Q: The target is an orphan protein from Alteromonadales, or possibly one domain of it: MQVDKNEHYDFSLKNDYGNVNFYVDNNIIVAEFSGSIDTDILSVYGKKLINTTAQFNGNPWGYISDSRKVLAATPEAELLLTKIGKKMQAANCFISAYVMTSAIAISQMSRVLNSVGRDGTKCIFSEVESAKQYVIKHLKNSQAD

The starting design is a 63-residue minibinder: MTKEEIRQTLKDMAKELKEVKAHLMAGIKRKGPEKKEENLSKLRKRQKQVFEDMADLTILLNQ

A model of the two together, with the target as the first chain:
Amino acid sequence: MQVDKNEHYDFSLKNDYGNVNFYVDNNIIVAEFSGSIDTDILSVYGKKLINTTAQFNGNPWGYISDSRKVLAATPEAELLLTKIGKKMQAANCFISAYVMTSAIAISQMSRVLNSVGRDGTKCIFSEVESAKQYVIKHLKNSQAD
Amino acid sequence: MTKEEIRQTLKDMAKELKEVKAHLMAGIKRKGPEKKEENLSKLRKRQKQVFEDMADLTILLNQ
Repeated sequence: MQVDKNEHYDFSLKNDYGNVNFYVDNNIIVAEFSGSIDTDILSVYGKKLINTTAQFNGNPWGYISDSRKVLAATPEAELLLTKIGKKMQAANCFISAYVMTSAIAISQMSRVLNSVGRDGTKCIFSEVESAKQYVIKHLKNSQAD
Repeated sequence: MTKEEIRQTLKDMAKELKEVKAHLMAGIKRKGPEKKEENLSKLRKRQKQVFEDMADLTILLNQ
């Protein structure tokens, strides 16, 4: 097992169907989801995520979701993802990227992203490294006046 | 999306729906009878959303 950057999560939660972990790397929150995502996981995750953004003091930050192992979310979970996405924007999430392989999950996330004013065709990736480069590049742009 | 990309997405969604069903049914078997109807309801809602997404894509494909 590689121990470089995923060994120490700031938050972990799982139920019988899925799980989520996340950590903070400088001004980027990196989340890892797997399985089937429901509102039981998302309601707790969403509160913890937003509380964690307080450390950024209103400054721009980035979000990466490694969702390669996600099968799908429930319709209710999809609505809650939209709500969380809006709260992330209100907390000054400047850029977000999602790594997904499931066509069902991509369709769901594209709908969520469109509802918060993001273009899913630009921020959904097939590889984690591509998502990281995208977020890093755009955060540098937010710091350039 | 090209029409070929739409066809591939529909094919992938159909395959993935079988995997989602298998995953959830395995979890339902572990839960026992008092949680069974709740979890079956979650499965039906998920299937309905996937079918609606596939229907939307099918409309685009036939334009």

Where do they meet?

A: Two binder helices lie against target loops carrying Y17, S36 and L71 to T74, and against helical stretches around target P75 and A103 to R111. All structures and effects on binding here are computed, and none is measured.

Q: What does the swap E16K do in the binder's first helix?

A: E16 hydrogen-bonds to target S102 and the backbone of A103 and I104. The swap is predicted to be deleterious, so the starting design remains the parent. The variant cannot be placed reliably. Lysine cannot accept hydrogen bonds as glutamate does, which may matter in this parent.

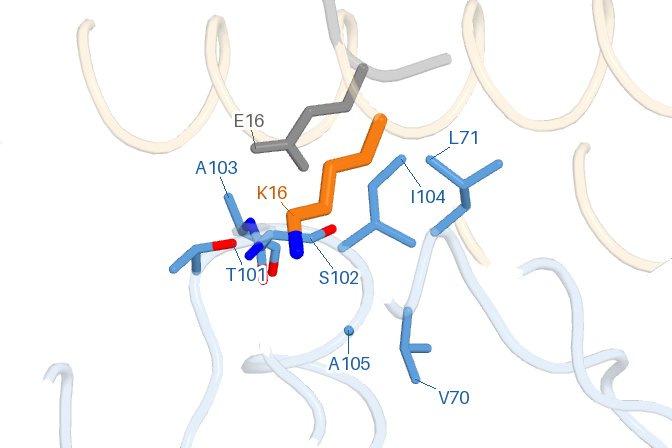
E16K laid onto the parent's pose near target S102, A103 and I104, with the old side chain gray, the new one orange and target residues blue. Only one of the repeated predictions is pictured each time, with dashes for its possible hydrogen bonds; some don't hold up in repeat predictions, and the text doesn't count them.

Q: And N39A, in the second helix?

A: N39 hydrogen-bonds to target Y17. Alanine is predicted to be beneficial, and this variant becomes the parent. A39 only grazes Y17, while binder K31 now rests against that ring. A smaller side chain may let the tyrosine settle more comfortably.

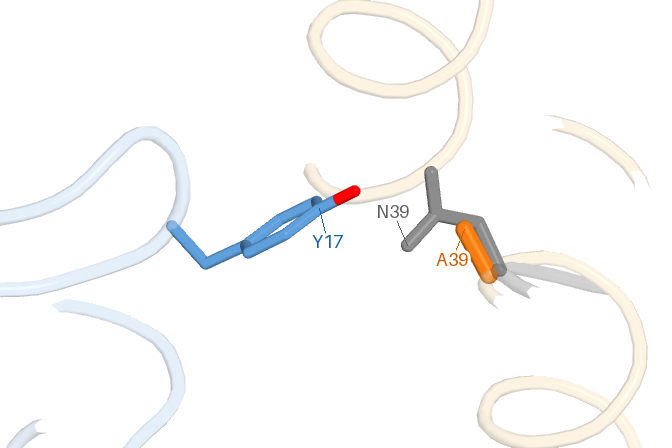
N39A beside target Y17.

Q: What about reversing a charge with K31E?

A: K31, in the binder's loop, touches target Y17 and forms a salt bridge with target D16. The prediction is neutral, and the parent stays. E31 puts a negative charge beside D16, but new contacts may compensate, including a salt bridge from binder K42 to target D38.

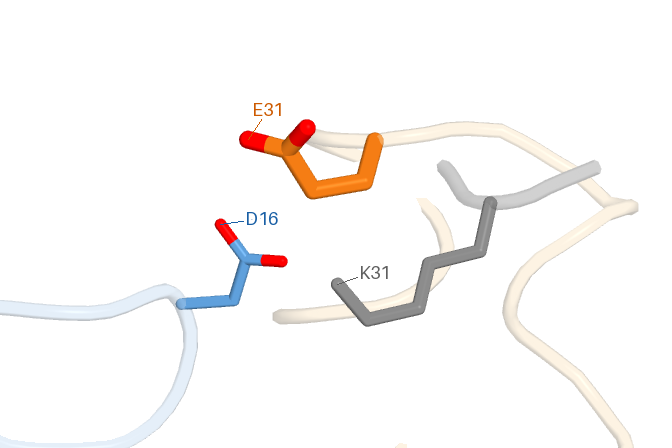
K31E near target D16, with the parent laid onto the new pose.

Q: And removing that side chain with K31G?

A: This gives up the same lysine contacts. It too is predicted to be neutral and is not kept. Glycine hardly reaches target D16, but binder K35 takes over the salt bridge, suggesting that K31 is replaceable.

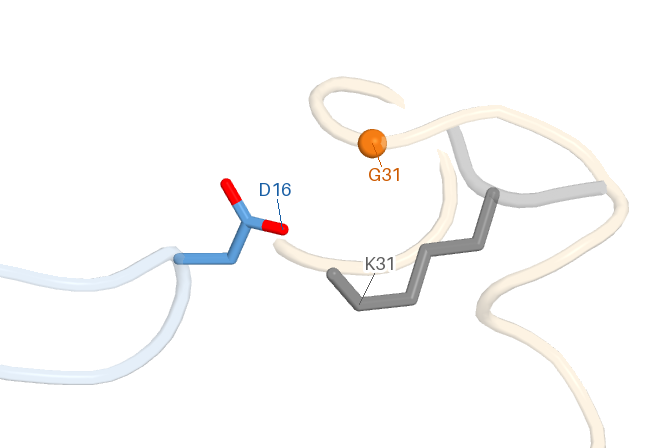
K31G and target D16, with the parent overlaid on the variant's pose.

Q: How does M13I fare?

A: M13, in the first helix, lies against target A103 and I104. Isoleucine is predicted to be strongly deleterious. No dependable pose emerges, but a shorter, branched side chain may fail to fit where flexible methionine does.

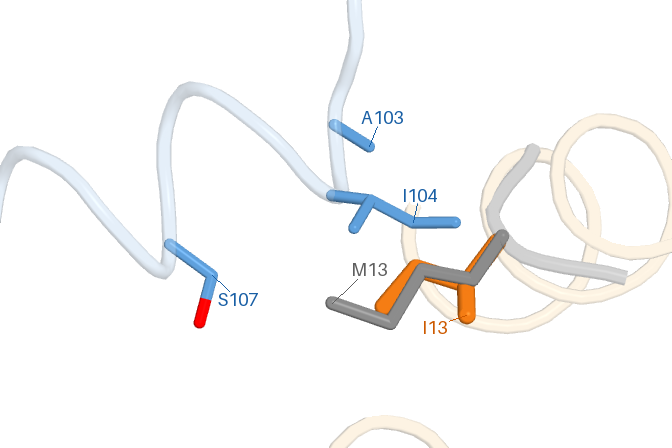
M13I near target A103, I104 and S107.

Q: What happens with V20F?

A: V20, further along that helix, touches target L71. The predicted effect is strongly deleterious. The variant's placement is uncertain, so crowding by the larger ring is only a plausible explanation.

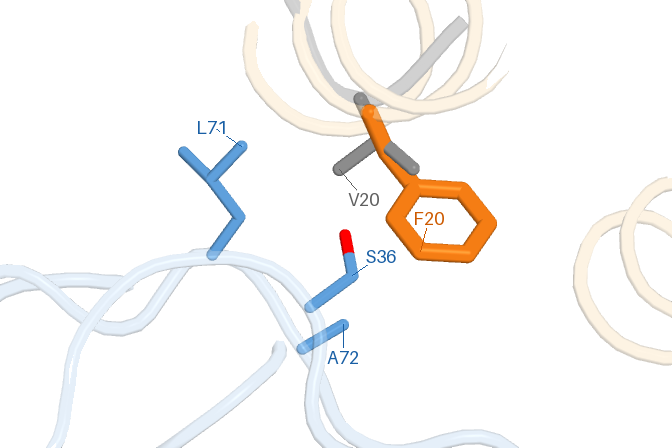
V20F with target S36, L71 and A72.

Q: And L24H, one turn along?

A: L24 leans on target Y17. Histidine is predicted to be beneficial and joins N39A in the parent. It keeps the Y17 contact and hydrogen-bonds to target S36, while binder R46 shifts from S36 to the backbone of target I37 and A72. A polar ring probably suits this partly aromatic, partly polar spot.

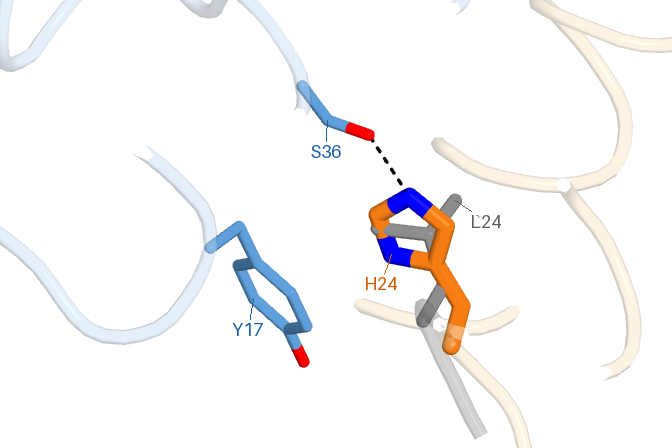
L24H beside target Y17 and S36.

Q: What about its neighbour, with H23N?

A: H23 rests on target L71 in this parent. The swap is predicted to be strongly deleterious. N23 still touches L71 and hydrogen-bonds to target S36 and the Y17 backbone, but binder H24 loses its bond to S36. The new bonds may come at the cost of a better arrangement.

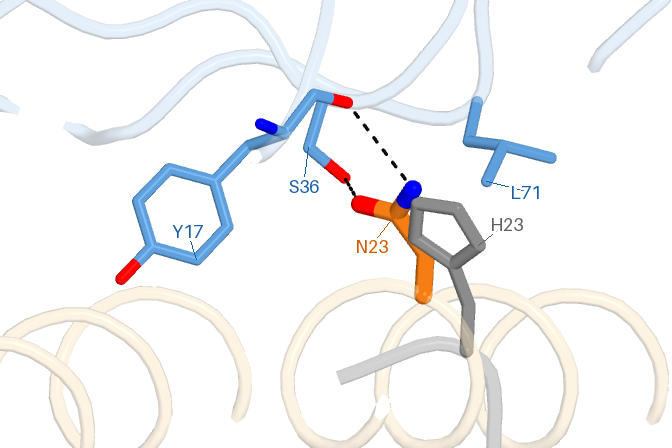
H23N among target Y17, S36 and L71.

Q: What does T9Y do?

A: T9, early in the first helix, just brushes target A103. Tyrosine is predicted to be strongly deleterious. It makes fuller contact with target A103 and I106, so the contacts do not explain the result.

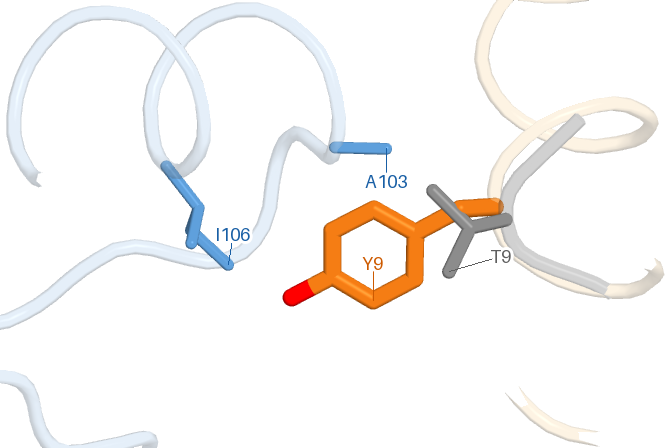
T9Y near target A103 and I106.

Q: And R46I, in the second helix?

A: R46 touches target S36, A73 and T74 and hydrogen-bonds to the backbone of I37 and A72. This swap is predicted to be strongly beneficial and is carried forward. I46 sits against target A72, A73 and T74. Elsewhere, binder L17 reaches target I104 and binder E38 hydrogen-bonds to target Y17, while K31 loses its salt bridge. A compact hydrophobic side chain probably fits this loop better than a long, charged one.

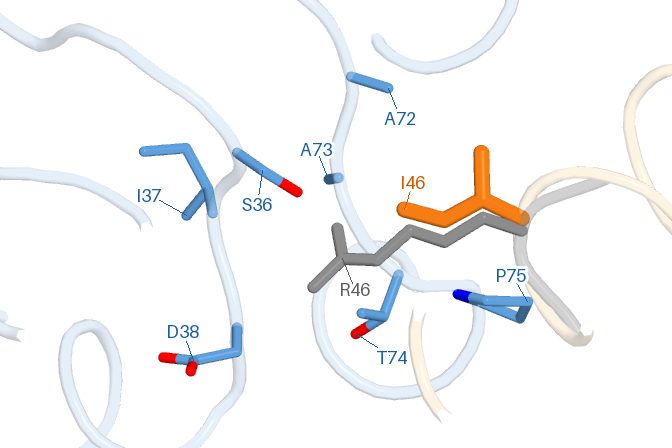
R46I with target S36, I37 and A72 to T74.

Q: How does H24Y compare with that parent?

A: H24 contacts target Y17 and hydrogen-bonds to target S36. The prediction is neutral, so histidine stays. Tyrosine makes both interactions too, suggesting that either polar ring can serve.

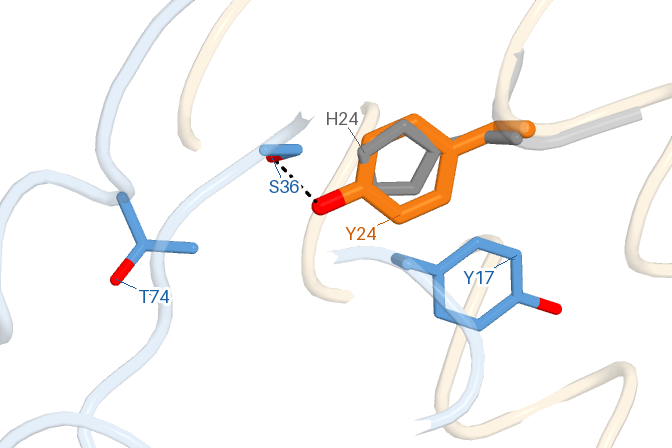
H24Y near target Y17, S36 and T74.

Q: What about E38F?

A: E38, in the second helix, hydrogen-bonds to target Y17 but lies near the like charge of target D16. Phenylalanine is predicted to be deleterious. It finds no stable contact, and binder A39 loses its backbone hydrogen bond to Y17. The network around Y17 seems to outweigh any repulsion from D16.

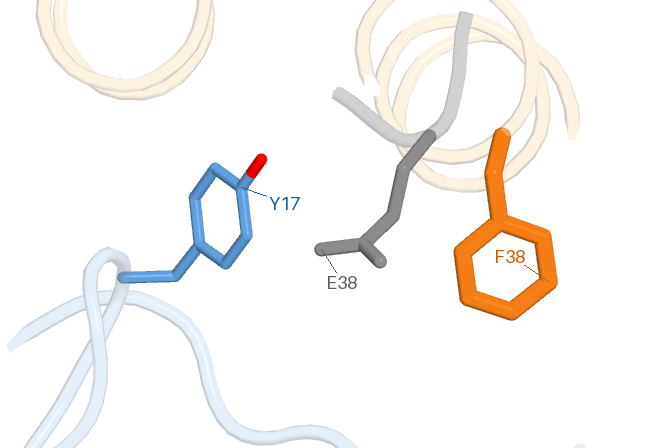
E38F and target Y17.

Q: What happens with V20W?

A: Valine still touches target L71 in this parent. For tryptophan, the prediction is strongly deleterious. W20 keeps that contact and hydrogen-bonds to target S36, but binder H23 loses target Y17 and L71, and binder L17 loses target I104. Its bulk probably pushes these neighbours away from the surface.

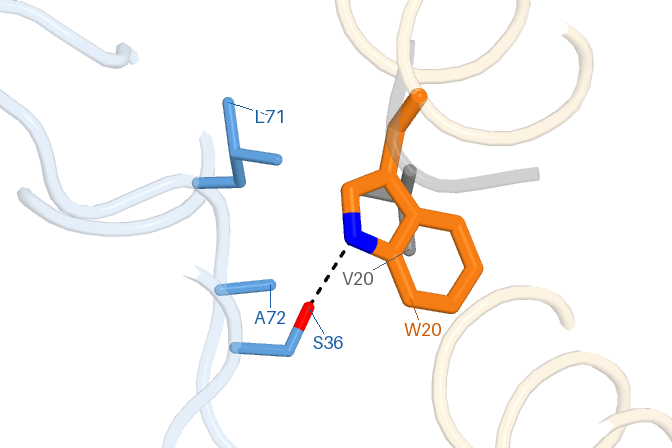
V20W beside target S36, L71 and A72.

Q: And V20Y?

A: Replacing the same valine against target L71 with tyrosine is predicted to be deleterious. Y20 contacts target A72 and hydrogen-bonds to S36 instead, while binder E38 and A39 lose their bonds to target Y17. Again, a large ring appears to disturb the surrounding fit.

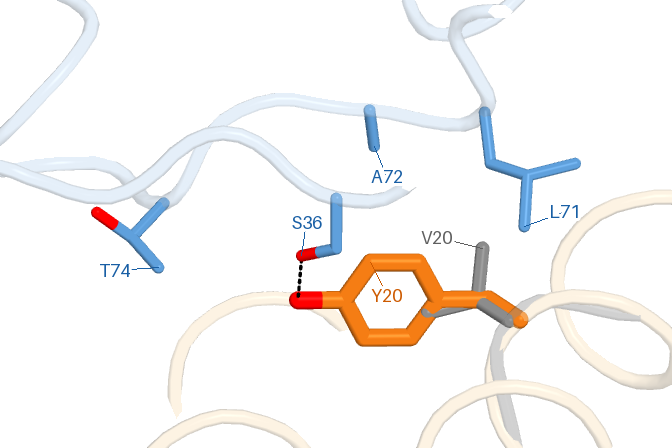
V20Y with target S36, L71, A72 and T74.

Q: What does E19R do next door?

A: E19 makes only glancing contact with target L71. The swap is predicted to be neutral and is not adopted. Arginine lies against L71, but binder E16 loses its hydrogen bonds to target S102 and A103, so gain and loss may cancel.

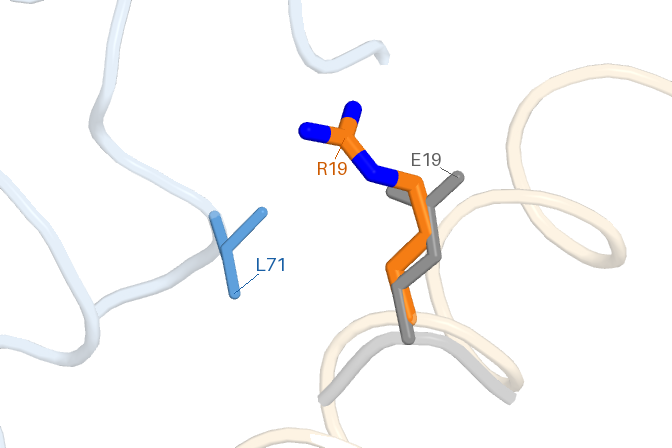
E19R beside target L71.

Q: And E16K on the current parent?

A: E16 again hydrogen-bonds to target S102 and the backbone of A103 and I104. This time the swap is predicted to be neutral, and glutamate stays. K16 touches target L71, S102 and I104 without those bonds. Perhaps the swaps kept since the start make the interface less dependent on E16.

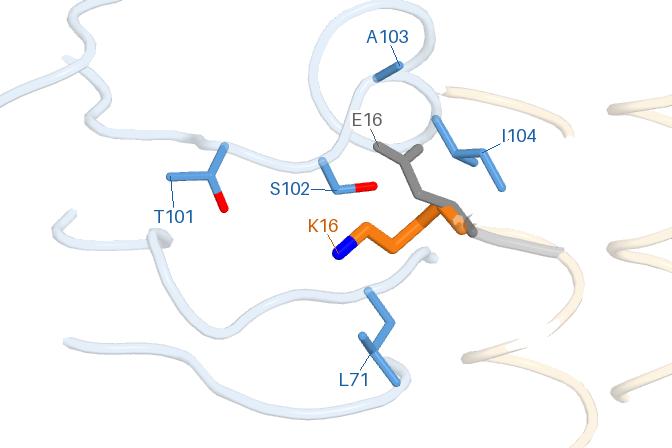
E16K near target L71, S102 and I104.

Q: Which design is best overall?

A: The variant combining N39A, L24H and R46I is predicted to be far better than the start, with a confidently modelled interface: MTKEEIRQTLKDMAKELKEVKAHHMAGIKRKGPEKKEEALSKLRKIQKQVFEDMADLTILLNQ

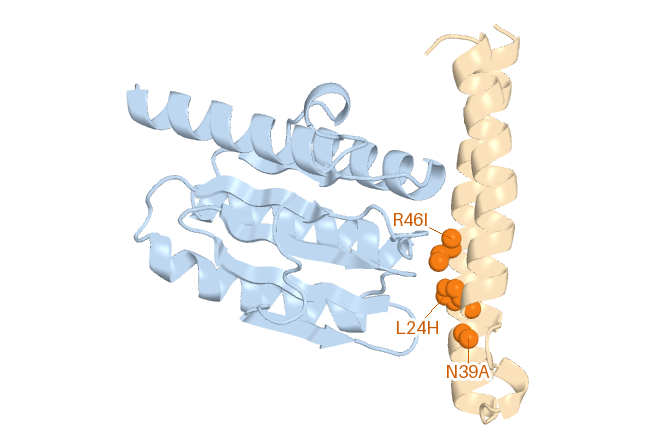
The final complex, with the target pale blue, the binder pale orange and the side chains changed by L24H, N39A and R46I as orange spheres.

Q: What does this target want from a binder?

A: The predictions favor hydrophobic side chains of fitting shape: I46 against target A72 to T74, the small V20 against target L71, and M13 against target A103 and I104, supported by binder L17 and V50. Around target Y17 and S36, they favor histidine at binder position 23, a hydrogen-bonding ring at 24, glutamate at 38 and a small residue at 39. Binder K42, K45 and D53 form modelled salt bridges with target D38 and D40, E76, and R111 respectively, though no swap tests them.

Binder positions 19 and 31 tolerate charge reversal, while the value of E16 depends on the parent. The predictions disfavor aromatic bulk at 9, 20 and 38, isoleucine at 13 and asparagine at 23, even where the new side chain adds contacts of its own.